The target is an SMI1/KNR4 family protein from Pseudomonadota: MEGGRDGQFWCKGARNAAQTPRFHHRKPGMTKPYLYDASILPKDFTLPKSYVELALSQNQPDLSPWELLFLDVPRSSSYYGAMLQRYPDKPLVPFAIANDESGLFNDGYVVLACFDGNDKSGNPTIYYHDYGSDQHVHWSDRYCIPNFDEWLRVEGEESARYKASRAEDDSI

The starting binder is a nanobody, numbered sequentially like the target: EVQLVESGGGLVQAGESLRLSCAASGSTFRFLMMGWYRQPPGKQREGVAAIYLFGRTEYAESVKGRFAISKANAKNTVYLQMNSLRPEDTAVYYCKVSTFAGSYWGQGTQVTVSS

Predicted structure:
Amino acid sequence: MEGGRDGQFWCKGARNAAQTPRFHHRKPGMTKPYLYDASILPKDFTLPKSYVELALSQNQPDLSPWELLFLDVPRSSSYYGAMLQRYPDKPLVPFAIANDESGLFNDGYVVLACFDGNDKSGNPTIYYHDYGSDQHVHWSDRYCIPNFDEWLRVEGEESARYKASRAEDDSI
Amino acid sequence: EVQLVESGGGLVQAGESLRLSCAASGSTFRFLMMGWYRQPPGKQREGVAAIYLFGRTEYAESVKGRFAISKANAKNTVYLQMNSLRPEDTAVYYCKVSTFAGSYWGQGTQVTVSS
């Protein structure tokens, strides 16, 4: 039964989150953001408009422990290649990475947040690749977020709480 | 694999309260999300409430102000305090916990609210 997909709270139009992510200016000397060449993206796949707009914005959110990959061309290309190799029938298009050295998030293992490259709606569902675990469960049982705008809202609010947890941990 | 043990369901009168619990065991220590879903008779399963790793909560509009989700990280347990229950809250309530690699469902516990 597809009950997991049908019953998943987040993949059925999650509500607008109340909190706005904290922003900071783009670092001086950074190159243009990387948005993938259309020729290497999955057929008929379109990056979300809000993701493209964020990539071109002068103000960037602080989503710690997440880092947006459009600021890092080599890692964007490398991780996309790895996802194509790992999941040839469901291409994941990475857009963010968490590599939390404090260990508070995912015990410090690397996690990628990715667009579902098979979602051609222009507002793709978000799945994850976790380097800290075996990922043998069916996609219908994988944790997901319905779209990028909801990912920003959820992770922005969680990021504020993460930073508060880091401040308490660092005070020792 | 994560195993989930739900408890606290039952039959109550409208206006009364129930507290659901769901204890998680297995190899996973911290979850990205723990939550409650429900399936009313003859309807599709719907989300009720969720709590994220660092404490962010979300609620369905139909339960805001009446239900409260919480968790005890040391016990890997999520709770749903259901106040001011109504007949339309009658459903099988399912616990769900998520890791990045996968999600896990409880077996469900029946909540019946009579008028």

All structures and binding effects here are computed rather than measured, and may be mistaken.

What does R56H do in the binder's CDR2? It is predicted to stabilize the complex greatly, and the variant becomes the working design. Arg56 formed a salt bridge with target Glu157. Histidine gives up that bridge and contact with Val154, but keeps its backbone hydrogen bond to Glu158 and packs against Glu157, Glu158 and Arg161. A compact ring may suit this helix better than a long, flexible cation.

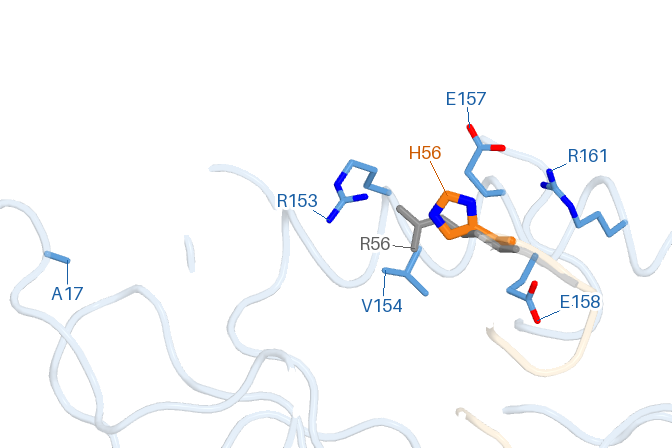
R56H near target Glu157, Glu158 and Arg161, with the old side chain gray, the new one orange and the target blue. In every panel, a dashed line is a polar contact in that particular model; a bond that most other predictions lack is treated as absent in the text.

How does F29R+F100W+G102K compare? It is superior by the score, and all three replacements are kept. Phe29 in CDR1 had no steady contact, whereas arginine forms salt bridges with target Asp107 and Asp130 and hydrogen bonds to Asn106 and Gly132. In CDR3, Trp100 adds target Trp66 to a pocket that includes Phe105, Val111 and Tyr128, while Lys102 packs on Val137 and Asp141, which glycine only grazed. The pose also shifts, so no single replacement can take the credit.

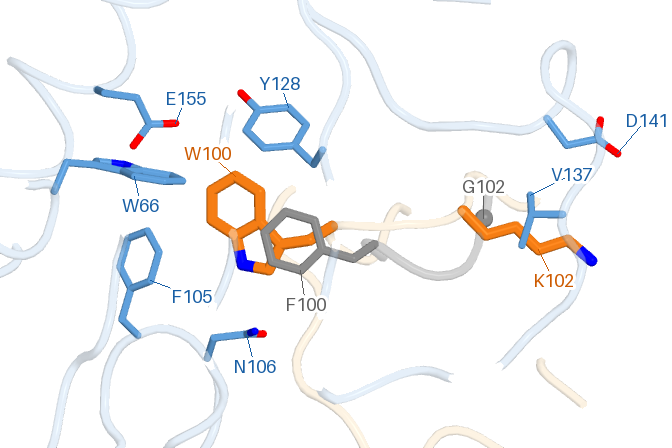
F100W and G102K with target Trp66, Phe105, Tyr128, Val137 and Asp141.

What follows from R29K+W100L? The score is essentially unchanged, and the working design stays. Lys29 still pairs with target Asp130, although both it and binder Arg30 lack a bridge to Asp107. Leu100 keeps every pocket contact except Trp66. Retaining positive charge at one site and hydrophobic bulk at the other appears sufficient.

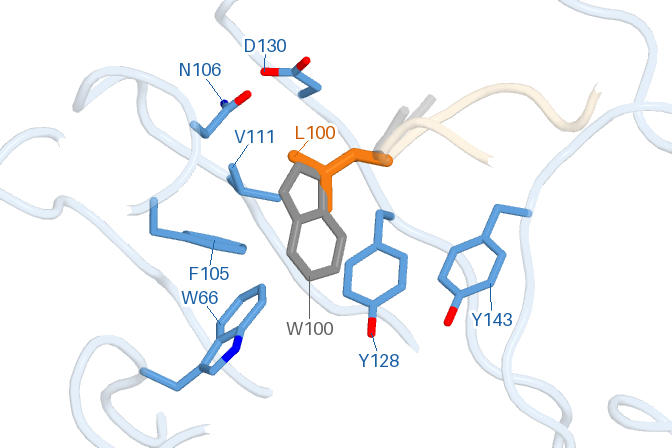
W100L among target Trp66, Phe105, Val111 and Tyr128.

And R29V+K96R? This pair is predicted to destabilize the complex and is dropped. Valine cannot reproduce arginine's salt bridges or side-chain hydrogen bonds, and makes no steady contact. Arg96 in CDR3 merely brushes target Tyr143, which lysine did not engage. Losing the polar network at binder position 29 is the likelier cause.

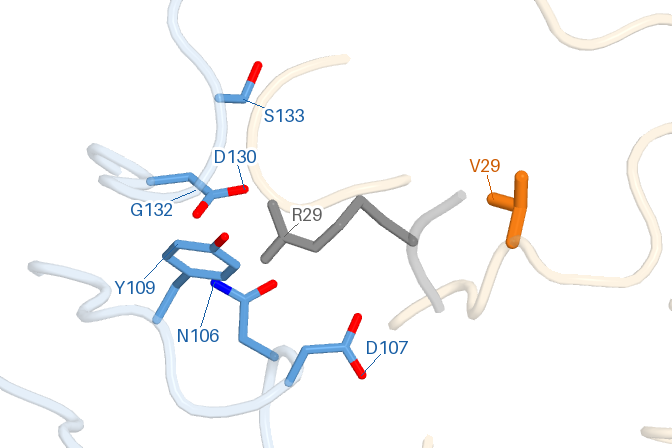
R29V beside target Asn106, Asp107 and Asp130.

How does M33L+W100N+A101V fare? By the score it is inferior, so it is set aside. Leu33 gains packing on target Trp10 and Tyr143, but Val101 loses alanine's backbone hydrogen bond to Tyr143. Asn100 hydrogen-bonds to target Asn106 and Asp130 while leaving Trp66 and Phe105, which may be a poor trade in a largely hydrophobic pocket.

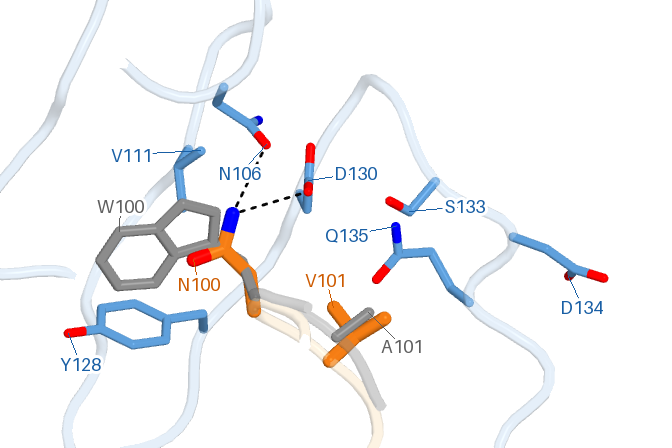
W100N and A101V near target Asn106, Tyr128 and Asp130.

What comes of R29K+Y52R+W100S? A large destabilization is predicted, and the working design stands. Lys29 retains only the bridge to target Asp130. In CDR2, Arg52 hydrogen-bonds to target Tyr143, whereas tyrosine bonded to Trp10. Ser100 bonds to target Asn106 and Asp130 but loses all of tryptophan's packing. Since Lys29 was tolerated alongside Leu100, the emptied pocket and the change at position 52 are the stronger suspects.

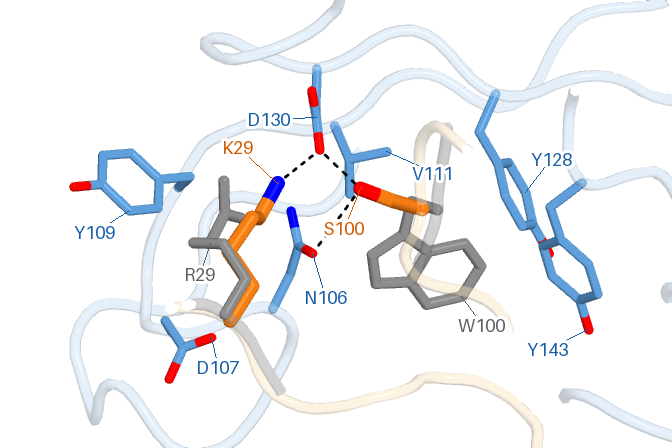
W100S and R29K with target Asn106, Asp107, Tyr128 and Asp130.

Where does R29Y+S98N+S103P lead? The variant is far inferior by the score and is discarded. No reliable pose emerges, so its contacts cannot explain the result. In chemical terms, tyrosine lacks Arg29's charge, asparagine enlarges a residue lying against target Tyr143, and proline could disrupt Ser103's backbone hydrogen bond with target Asp141.

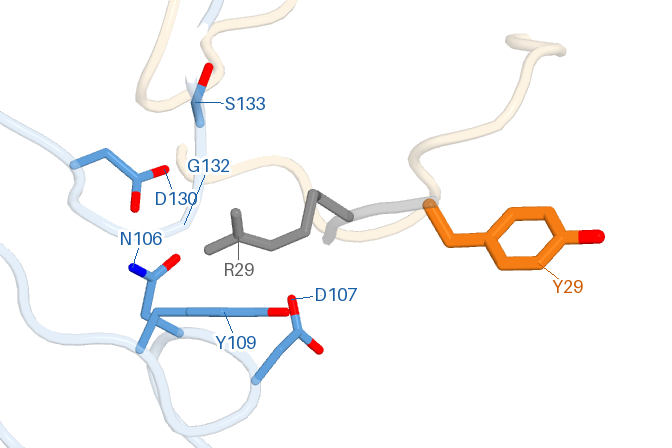
R29Y overlaid on the earlier pose, near target Asn106, Asp107 and Asp130.

What about F54W+S98I? These replacements are predicted to destabilize the complex severely and are not kept. Phe54 in CDR2 sat among target Leu104, Phe105, Glu158, Arg161, Tyr162 and Ser165, and Ser98 against Tyr143. Larger side chains might crowd either site, but the variant's placement is too uncertain to tell.

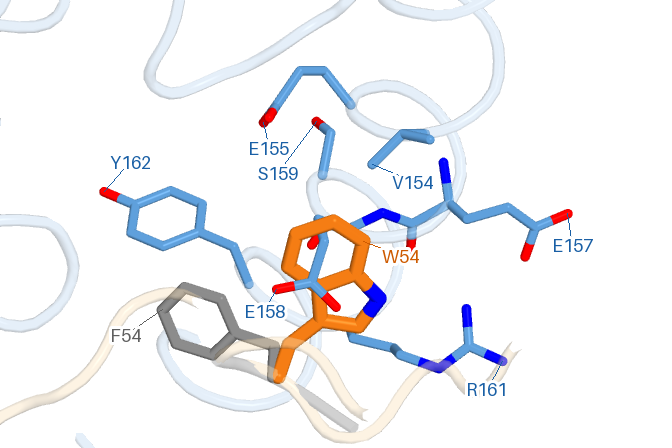
F54W overlaid on the earlier pose, near target Glu158, Arg161 and Tyr162.

How does the step L53V+S98V turn out? It proves much inferior by the score and is left behind. Val53 still touches target Phe105 and Val98 still touches Tyr143, so local contacts explain little. Elsewhere, binder Arg29 loses its hold on target Tyr109 and the Asn106 backbone, and binder Arg30 loses its Asp107 bridge. Branching close to the backbone may disturb how the loops sit.

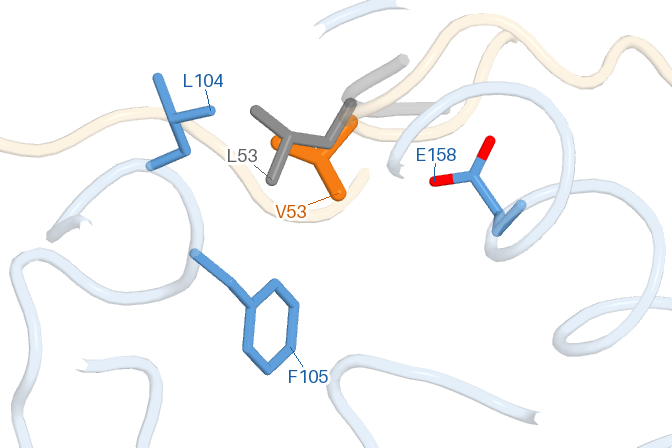
L53V beside target Leu104, Phe105 and Glu158.

What is the effect of L32N+W100F? The pair is predicted to stabilize the complex and enters the working design. In CDR1, Asn32 replaces leucine's packing on target Tyr143 with a hydrogen bond. The restored Phe100 keeps most of the pocket contacts, exchanging Asp130 for Tyr143. Both now engage that tyrosine, though their contributions cannot be separated.

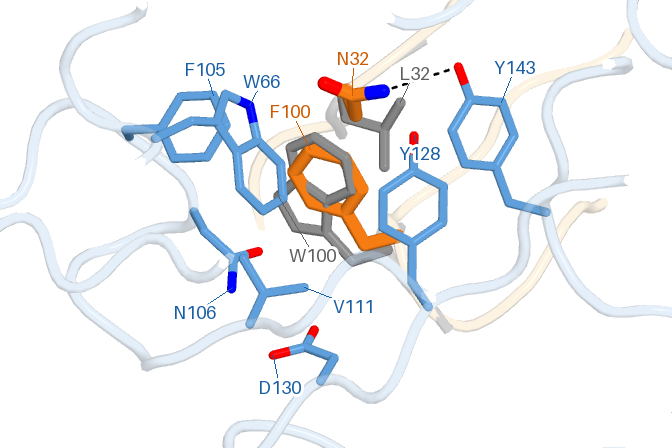
W100F and L32N with target Trp66, Phe105, Tyr128 and Tyr143.

How does the binder respond to Y52T+S98F+F100Y? The prediction is a much less stable complex, so none is retained. Thr52 hydrogen-bonds to target Glu158 but loses tyrosine's bond to Trp10 and packing on Val154. Phe98 reaches target Gln8 as well as Tyr143, and Tyr100 loses Trp66. The pose shifts, pulling binder Leu53 off target Phe105, perhaps to accommodate the bulk at position 98.

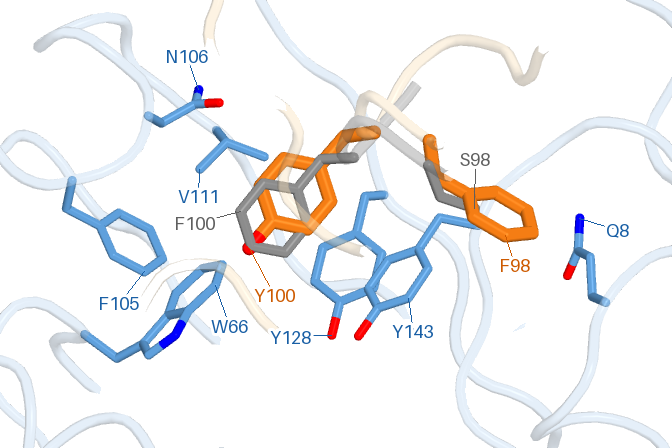
F100Y and S98F near target Gln8, Trp66, Tyr128 and Tyr143.

What does M33E do alone? It leaves predicted stability about the same and is not adopted. Glutamate preserves methionine's packing on target Tyr143 and adds a hydrogen bond, whose benefit may be offset by the cost of taking a charge out of water.

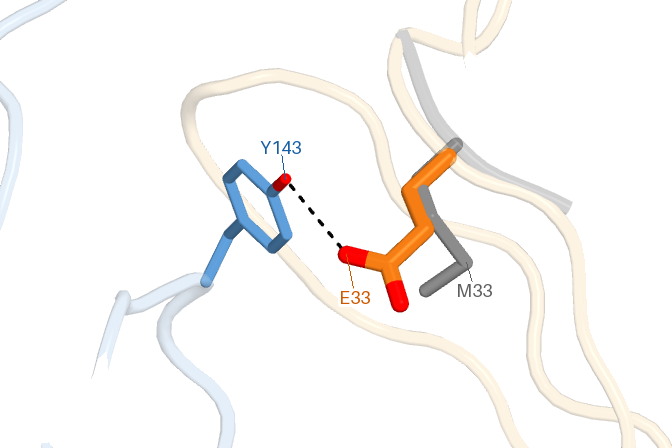
M33E beside target Tyr143.

What happens with S98I+S103K? The score ranks it far inferior, and the working design holds. Ile98 adds packing on target Trp10, and Lys103 trades serine's backbone hydrogen bond with Asp141 for a salt bridge. However, the pose moves and binder Arg29 loses its hydrogen bonds to target Asn106. The new contacts seem to come at the expense of established ones.

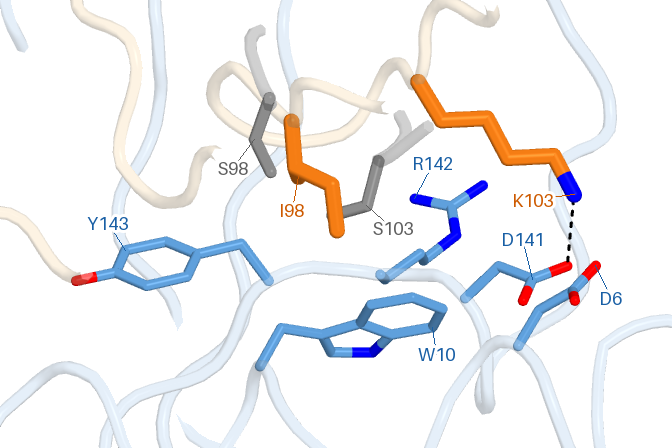
S103K and S98I near target Trp10, Asp141 and Tyr143.

How does R30N in CDR1 compare? The score barely moves, and arginine stays. Asparagine gives up contacts with target Gly103 and Leu104, but keeps the backbone bond to Asp107 and substitutes a hydrogen bond for the salt bridge. Positive charge therefore looks dispensable here.

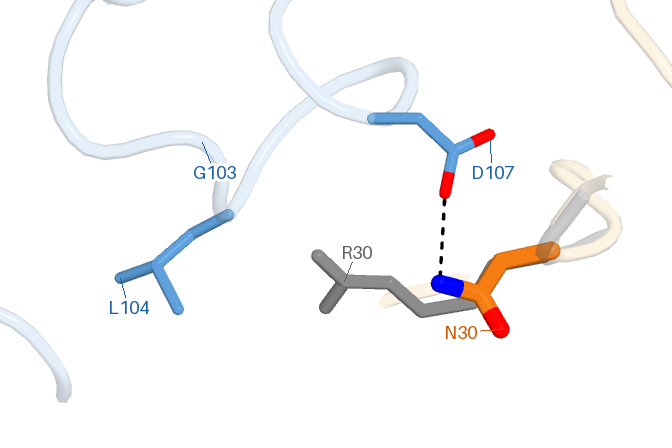
R30N with target Gly103, Leu104 and Asp107.

What does F54E bring? It is predicted to destabilize the complex sharply and is rejected. Glutamate loses all of phenylalanine's contacts and, in a shifted pose, packs only on target Val154. Binder His56 also leaves target Arg161. An acid probably fits poorly among hydrophobic side chains and next to target Glu158.

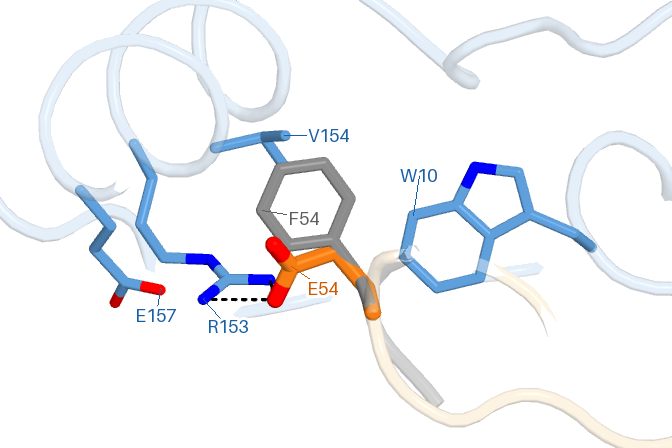
F54E with the old binder overlaid on the new pose, near target Trp10, Arg153, Val154 and Glu157.

The best design carries F29R+L32N+R56H+G102K, has a confidently modelled interface, and is far superior to the start by the score: EVQLVESGGGLVQAGESLRLSCAASGSTRRFNMMGWYRQPPGKQREGVAAIYLFGHTEYAESVKGRFAISKANAKNTVYLQMNSLRPEDTAVYYCKVSTFAKSYWGQGTQVTVSS

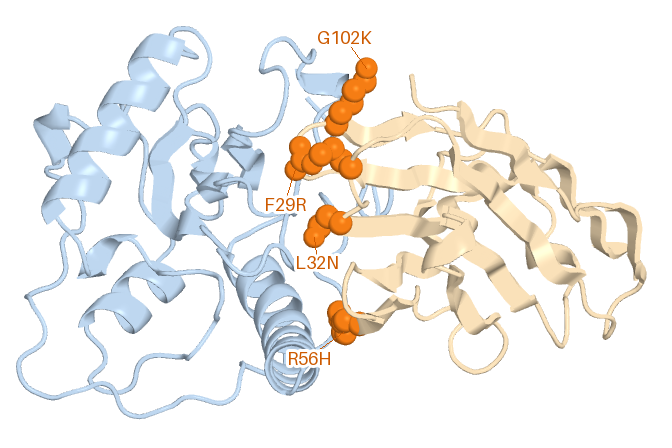
The final complex, with the target pale blue, the binder pale orange and side chains that differ from the start as orange spheres.

For this target, the predictions favor two hydrophobic anchors on the binder: phenylalanine at 54, between target Phe105 and the helix bearing Tyr162, and a sizeable hydrophobic residue at 100, in the pocket lined by Phe105, Val111 and Tyr128. They also favor histidine at 56 against that helix and a positive side chain at 29 facing target Asp107 and Asp130. Binder Asn32, bonded to target Tyr143, and Lys102, against Val137, accompany gains but are never tested alone. Binder positions 30 and 33 tolerate the polar replacements tried.

The predictions argue against an acid at binder position 54 and, less directly, against small polar residues at 100, loss of charge at 29, or replacing Tyr52. Ser98 is best left small, since every variant that enlarges it is far inferior by the score, although each also carries another replacement.